The target is a UPF0033 domain-containing protein from Gammaproteobacteria.

Target sequence: MAMLFVFENVYPIVRKFMTKVAQIVDACGLQCPMPLLKMKQALHNISVGEVVELLATDAGSQKDVAAFAKLSGHDLLVSSEEEGVYRYRLRRTH

Starting minibinder sequence: DEYETKLVKVGDDLYKVVIVKVDNPKREEYDLWIKNLTKDEPGILVKAWKKNGKWVVAVGRGDEEKSKGSKEQLELALKIAEKVLN

This is the structural model for those sequences.
Amino acid sequence: MAMLFVFENVYPIVRKFMTKVAQIVDACGLQCPMPLLKMKQALHNISVGEVVELLATDAGSQKDVAAFAKLSGHDLLVSSEEEGVYRYRLRRTH
Amino acid sequence: DEYETKLVKVGDDLYKVVIVKVDNPKREEYDLWIKNLTKDEPGILVKAWKKNGKWVVAVGRGDEEKSKGSKEQLELALKIAEKVLN
Repeated sequence: MAMLFVFENVYPIVRKFMTKVAQIVDACGLQCPMPLLKMKQALHNISVGEVVELLATDAGSQKDVAAFAKLSGHDLLVSSEEEGVYRYRLRRTH
Repeated sequence: DEYETKLVKVGDDLYKVVIVKVDNPKREEYDLWIKNLTKDEPGILVKAWKKNGKWVVAVGRGDEEKSKGSKEQLELALKIAEKVLN
């Protein structure tokens, strides 16, 4: 039971989060802190448990988004970069 | 997007503060993004509002009781809010 519960909690929950992006916020071309502020507004507009995806090109967004997630208690599910575009997925927890 | 940016010195540190007025009919309220330019730290997003004629701040939440900031972060955030909002 404990082993099945652990696997069930990891894989199904991760797959569920990735299929429930409720809003995409395109903040490319914007300077700090505008990507963060737009993402915060979008989180307010979705339901608890839903996910916002944020796209940004300002490298400073990486540390700012991580700090925001830690301080707000929202879940930072994805933080990646490809060809100068930073992608974040945050799940609203409250 | 309308916002103001100010530079504020607190002790030996220089801060960049981005000030955004929040439309809240229940209270006078701002979001402040506070970035220490003297140190290698991420900026923090702080909510500030006027309560009984005085500024109050919270980190991570819009509620004093649920704020996640350290005592030092909250004291600094309040000092900065009083400098930039008055």

Every structure and outcome here is a model's prediction, and none has been measured in an experiment.

## Design 1: D1M

Before we order a binder with D1M, should we expect the change to hurt binding?

Result: No, it is predicted to help. The binder's original aspartate forms a salt bridge with target K38. Methionine instead lies against target L37, K38 and Q41, and this broader nonpolar contact seems to outweigh the lost charge pair. D1M is carried forward.

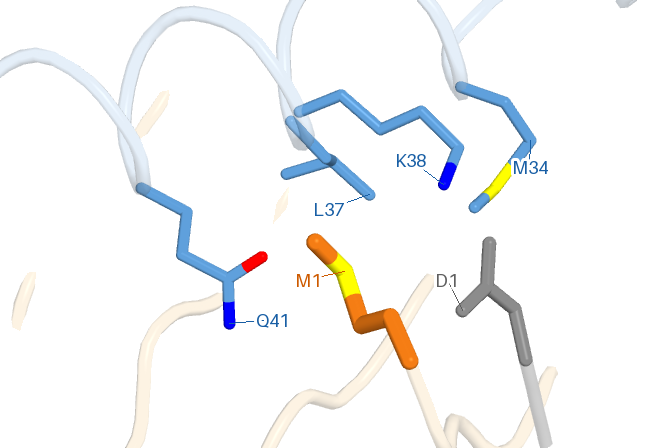
D1M beside target M34, L37, K38 and Q41, with the old side chain gray, the new one orange and target residues blue. In every panel, a dashed line is a polar contact in that particular model; the text goes by what most predictions agree on, which may be fewer bonds.

## Design 2: P42E+G60S

Compared with the best design so far, does P42E+G60S improve binding?

Result: No, predicted binding declines. Binder P42 rests on target K63 and A67, while binder G60 grazes target L71, S72 and H94. With both loop residues changed, the binder cannot be placed reliably, so contacts cannot tell us which is responsible. Neither change is kept.

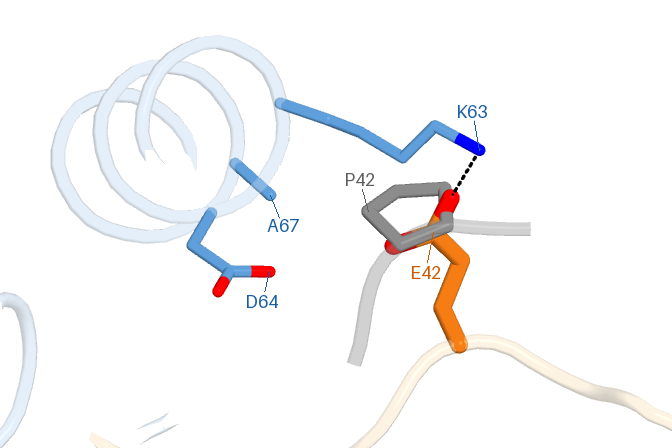
P42E with target K63, D64 and A67.

## Design 3: L45E

How does L45E change affinity for the target?

Result: It probably lowers it a great deal. L45, on the binder's fourth strand, nestles against target L37, K40 and F68. The variant has no dependable pose, but burying a charge in this largely greasy patch is probably costly, even beside a lysine. Leucine stays.

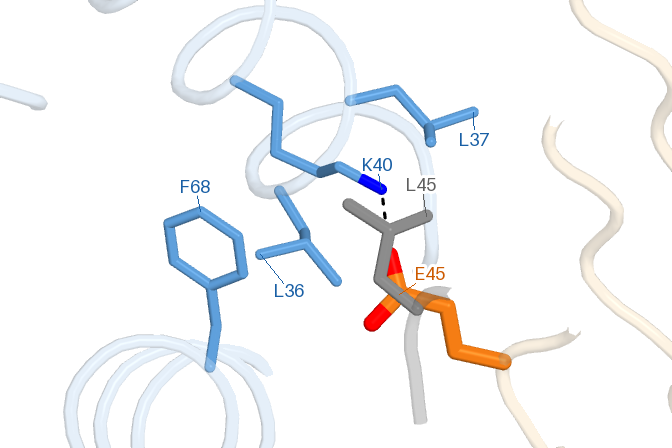
L45E with target L36, L37, K40 and F68.

## Design 4: V18A+K47D

Does binding get worse or better with V18A+K47D?

Result: Better, the model predicts. Binder K47 holds a positive charge near target K40, and aspartate turns that repulsion into a salt bridge. On the second strand, V18A gives up most of its contact with target P33, while binder Y3 and V20 pick up target P33 and L37, respectively. The charge reversal is a plausible cause, but neither change is tested alone. Both are kept.

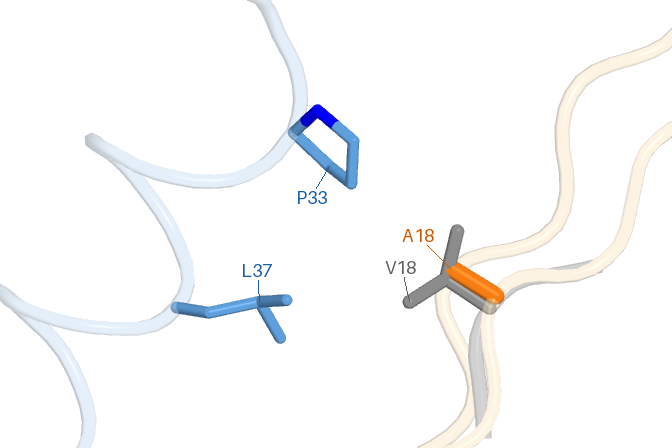
V18A with target P33 and L37.

## Design 5: R61L

True or false: does R61L strengthen binding?

Result: True, predicted binding improves. In this binder loop, arginine hydrogen-bonds to target H94 and the backbone of S72. Leucine settles instead among target K40, L43, H44 and H74, and binder K66 takes over the contact with H94. Removing a positive charge near this basic patch may let the loop fit more closely. R61L is kept.

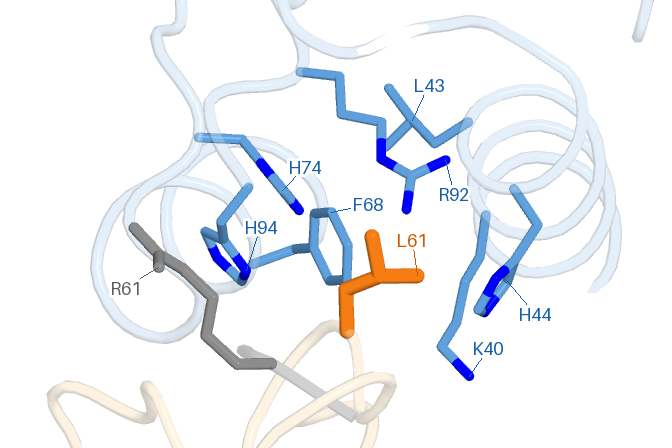
R61L, with the old binder overlaid on the new pose, near target K40, L43, H44, H74 and H94.

## Design 6: M1L+L45K

Before M1L+L45K goes on an order sheet, does it hurt binding?

Result: Yes, modelled binding suffers badly. In the best design so far, binder M1 touches target M34, L37 and K38, and binder L45 meets target L36, K40 and F68. The variant's placement is uncertain. Lysine would bring charge into a nonpolar patch and could repel target K40, though M1L may share the blame. Both are dropped.

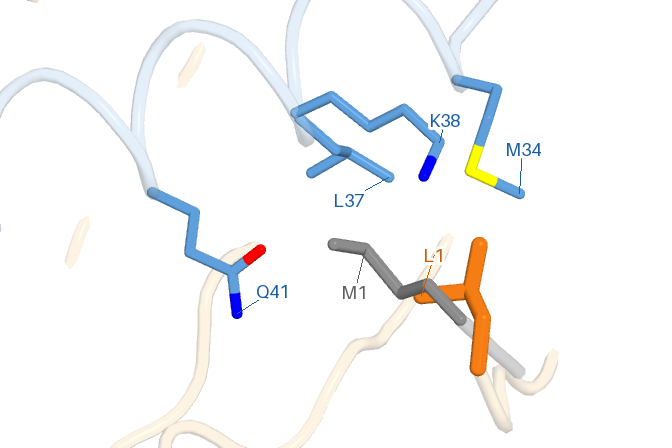
M1L, with the variant overlaid on the earlier pose, near target M34, L37, K38 and Q41.

## Design 7: L45F

Does the L45F version bind better than the best design so far?

Result: No, computed binding declines. Phenylalanine keeps leucine's contacts and adds target L37. Elsewhere, however, binder W33 loses its hydrogen bond to target D64, and binder M1 and L61 let go of target M34 and K40, respectively. The ring may be too bulky to fit without disturbing its surroundings. L45 remains.

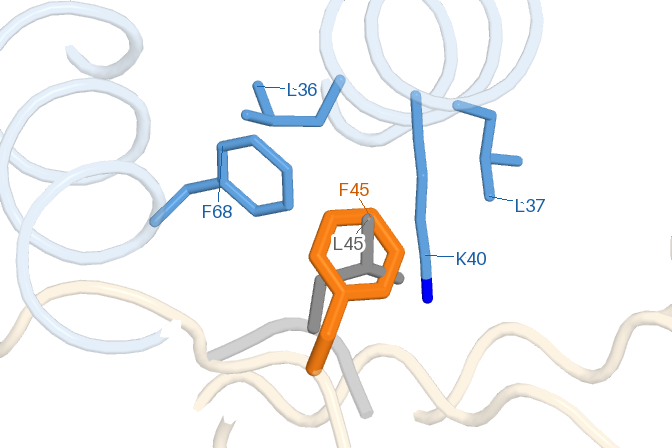
L45F with target L36, L37, K40 and F68.

## Design 8: L61D

What does L61D do to affinity?

Result: It probably leaves it unchanged. Aspartate stays against target K40, H44 and H74, trades L43 for F68, and hydrogen-bonds to both histidines. Polar bonding apparently makes up for leucine's nonpolar contact, so this site accepts quite different chemistries. With no clear gain, L61 stays.

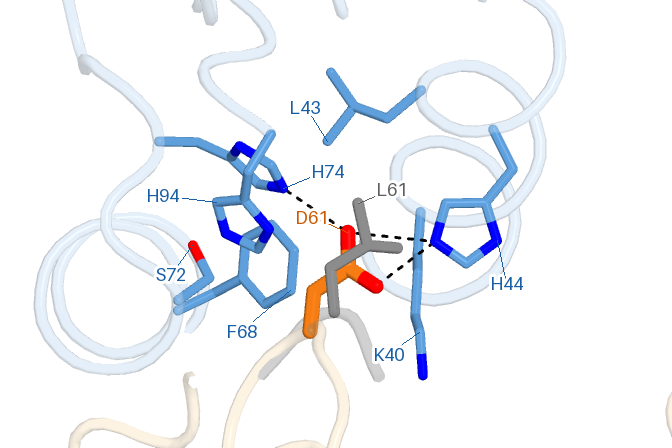
L61D with target K40, L43, H44, F68 and H74.

## Design 9: V46F

Is binding better or worse with V46F?

Result: Much better, by prediction. Valine, on the binder's fourth strand, has no lasting target contact, and phenylalanine only brushes target K40, so direct contact does not explain the gain. Elsewhere, binder V59 reaches target F68 as binder L45 leaves it, the binder's G60 backbone hydrogen-bonds to target K40, and binder Q73 meets target L71. The ring may reshape the binder's own packing and so reposition its binding face. V46F is kept.

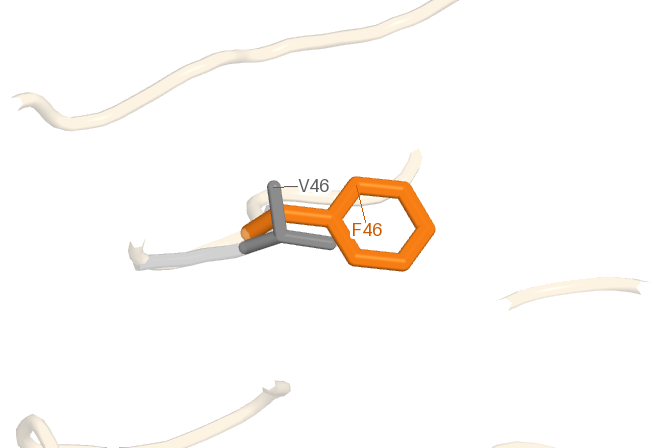
V46F, with no target residue near enough to be drawn.

## Design 10: F46A

Is it true or false that F46A strengthens binding?

Result: False; predicted binding gets far weaker. Alanine makes no stable contact with the target. Binder V59 loses target F68 and S72, and binder W33 loses its hydrogen bond to target D64. This fits the idea that bulk at position 46 supports the interface indirectly. F46 stays.

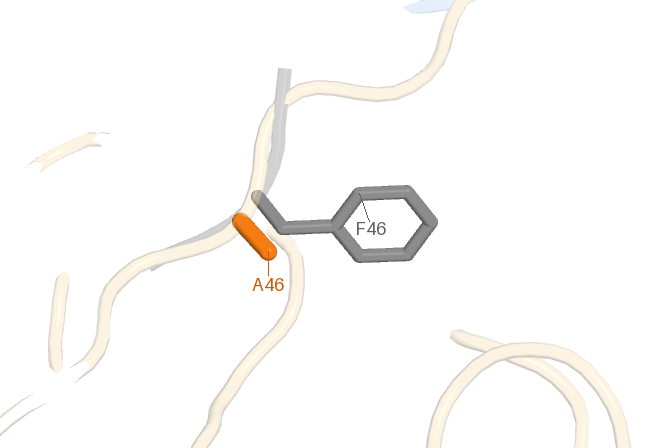
F46A, with no target residue close enough to show.

## Design 11: W33R+I44S

Does W33R+I44S gain or lose affinity?

Result: It is predicted to lose a great deal. W33, on the binder's third strand, covers target C32, P33 and D64 and hydrogen-bonds to D64. Arginine keeps P33 and forms a salt bridge with D64, but leaves C32. Serine at binder position 44 hardly reaches target L71, where isoleucine sits snugly. Lost nonpolar surface at either position could be responsible, and both changes are dropped.

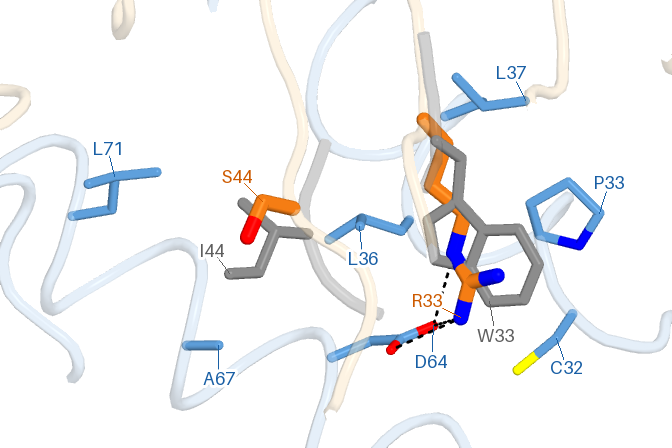
W33R+I44S with target C32, P33, D64 and L71.

## Design 12: Q73W

Suppose we are about to order Q73W: does it hurt binding?

Result: Yes, binding is expected to suffer. Glutamine on the binder's helix leans on target L71, whereas tryptophan finds no consistent contact. The hydrogen bond from the binder's G60 backbone to target K40 also disappears. The large ring may not fit where glutamine does, and Q73 stays.

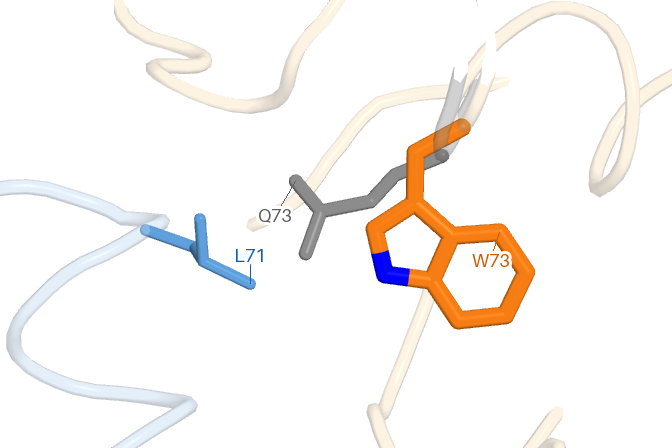
Q73W with target L71.

## Design 13: I44N

Against the best design so far, does I44N improve binding?

Result: No, predicted binding falls sharply. Asparagine still touches target L71, but a polar amide is probably a poor partner for leucine. Binder D40, V59 and G60 also lose their respective links to target K63, F68 and K40. Here position 44 is changed alone, which shows that it matters in its own right. I44 stays.

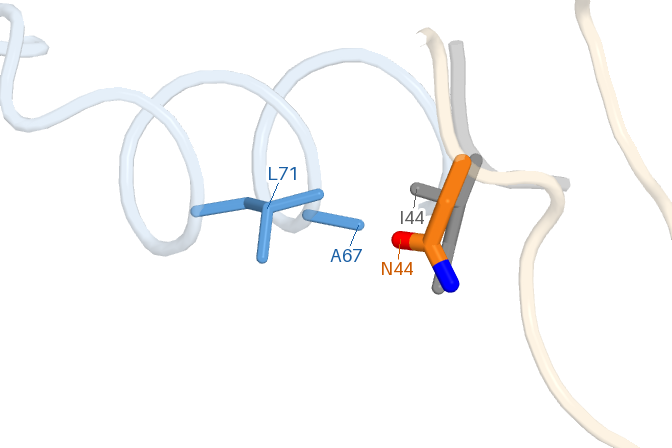
I44N with target A67 and L71.

## Design 14: P42Y

How does P42Y affect affinity?

Result: It probably lowers it. Tyrosine lies on target K63 and A67, as proline does, but binder D40 loses its salt bridge to K63 and binder W33 sits less closely against target D64. Proline's rigidity may hold this loop in a useful shape. P42 remains.

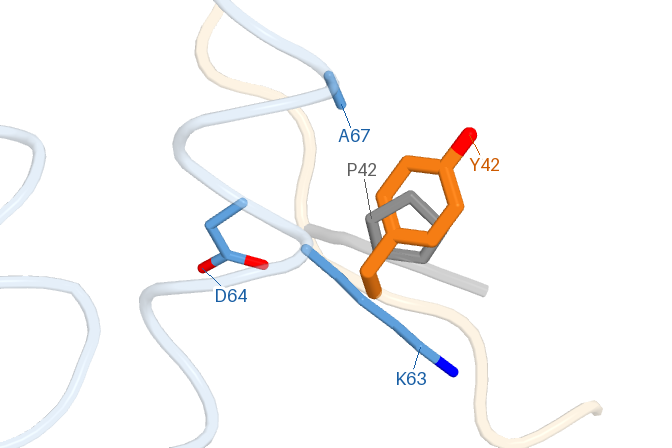
P42Y with target K63, D64 and A67.

## Design 15: D40R+L61V

Does D40R+L61V make binding worse or better?

Result: Far worse, the model predicts. D40R removes the salt bridge to target K63 and leaves a like charge in its place. Binder L61 contacts target K40, L43, H44, H74 and R92, while the shorter valine merely skims target H94. Either loss could matter, and their effects cannot be separated here. Neither change is kept.

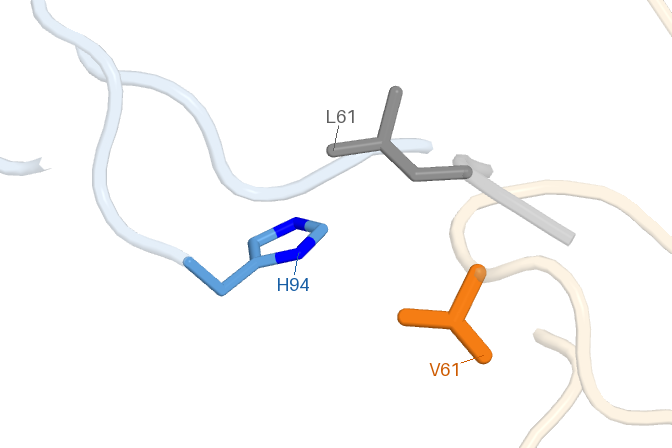
L61V, with the old binder overlaid on the new pose, near target H94.

## Design 16: Y3F

True or false: does Y3F strengthen binding?

Result: False; predicted binding is essentially unchanged. Either ring lies against target P33 and M34, suggesting that the hydroxyl adds little. Binder W33 loses some contact with target D64 at no evident cost. Y3 stays.

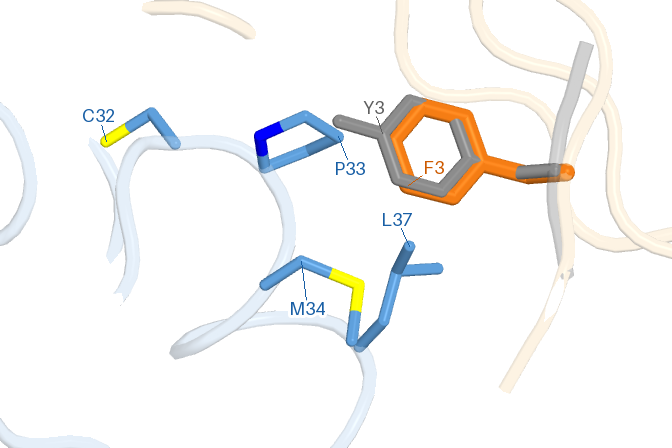
Y3F with target C32, P33, M34 and L37.

## What this target wants

The best design overall is design 9, which carries D1M+V18A+V46F+K47D+R61L and is predicted to bind far better than the start.

Final sequence: MEYETKLVKVGDDLYKVAIVKVDNPKREEYDLWIKNLTKDEPGILFDAWKKNGKWVVAVGLGDEEKSKGSKEQLELALKIAEKVLN

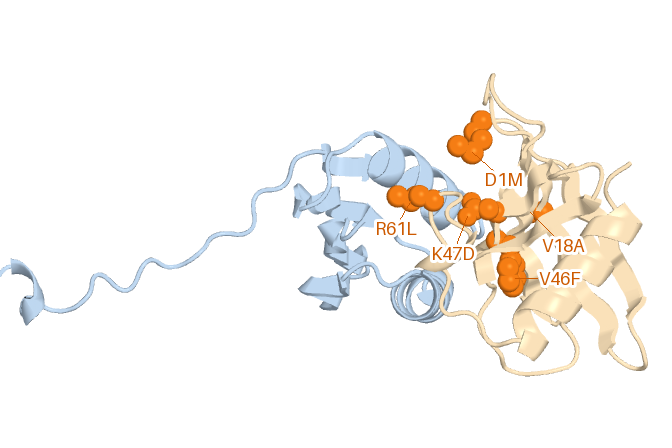
The final complex, with the target pale blue, the binder pale orange and side chains that differ from the start as orange spheres.

The predictions favor a hydrophobic fourth strand on the binder: I44 against target L71, L45 against target L36, L37 and K40, and a bulky F46 that seems to work indirectly. Around it, they favor methionine at binder position 1, proline at 42 and glutamine at 73. Position 3 accepts tyrosine or phenylalanine, and position 61 accepts leucine or aspartate.

They also favor binder W33 over target P33 and D64, and acidic binder residues at 40 and 47 facing target K63 and K40, although that evidence comes from paired changes.

The predictions argue against charge or extra bulk at binder position 45, a polar residue at 44, a small one at 46, arginine at 61, and large aromatic rings at 42 or 73.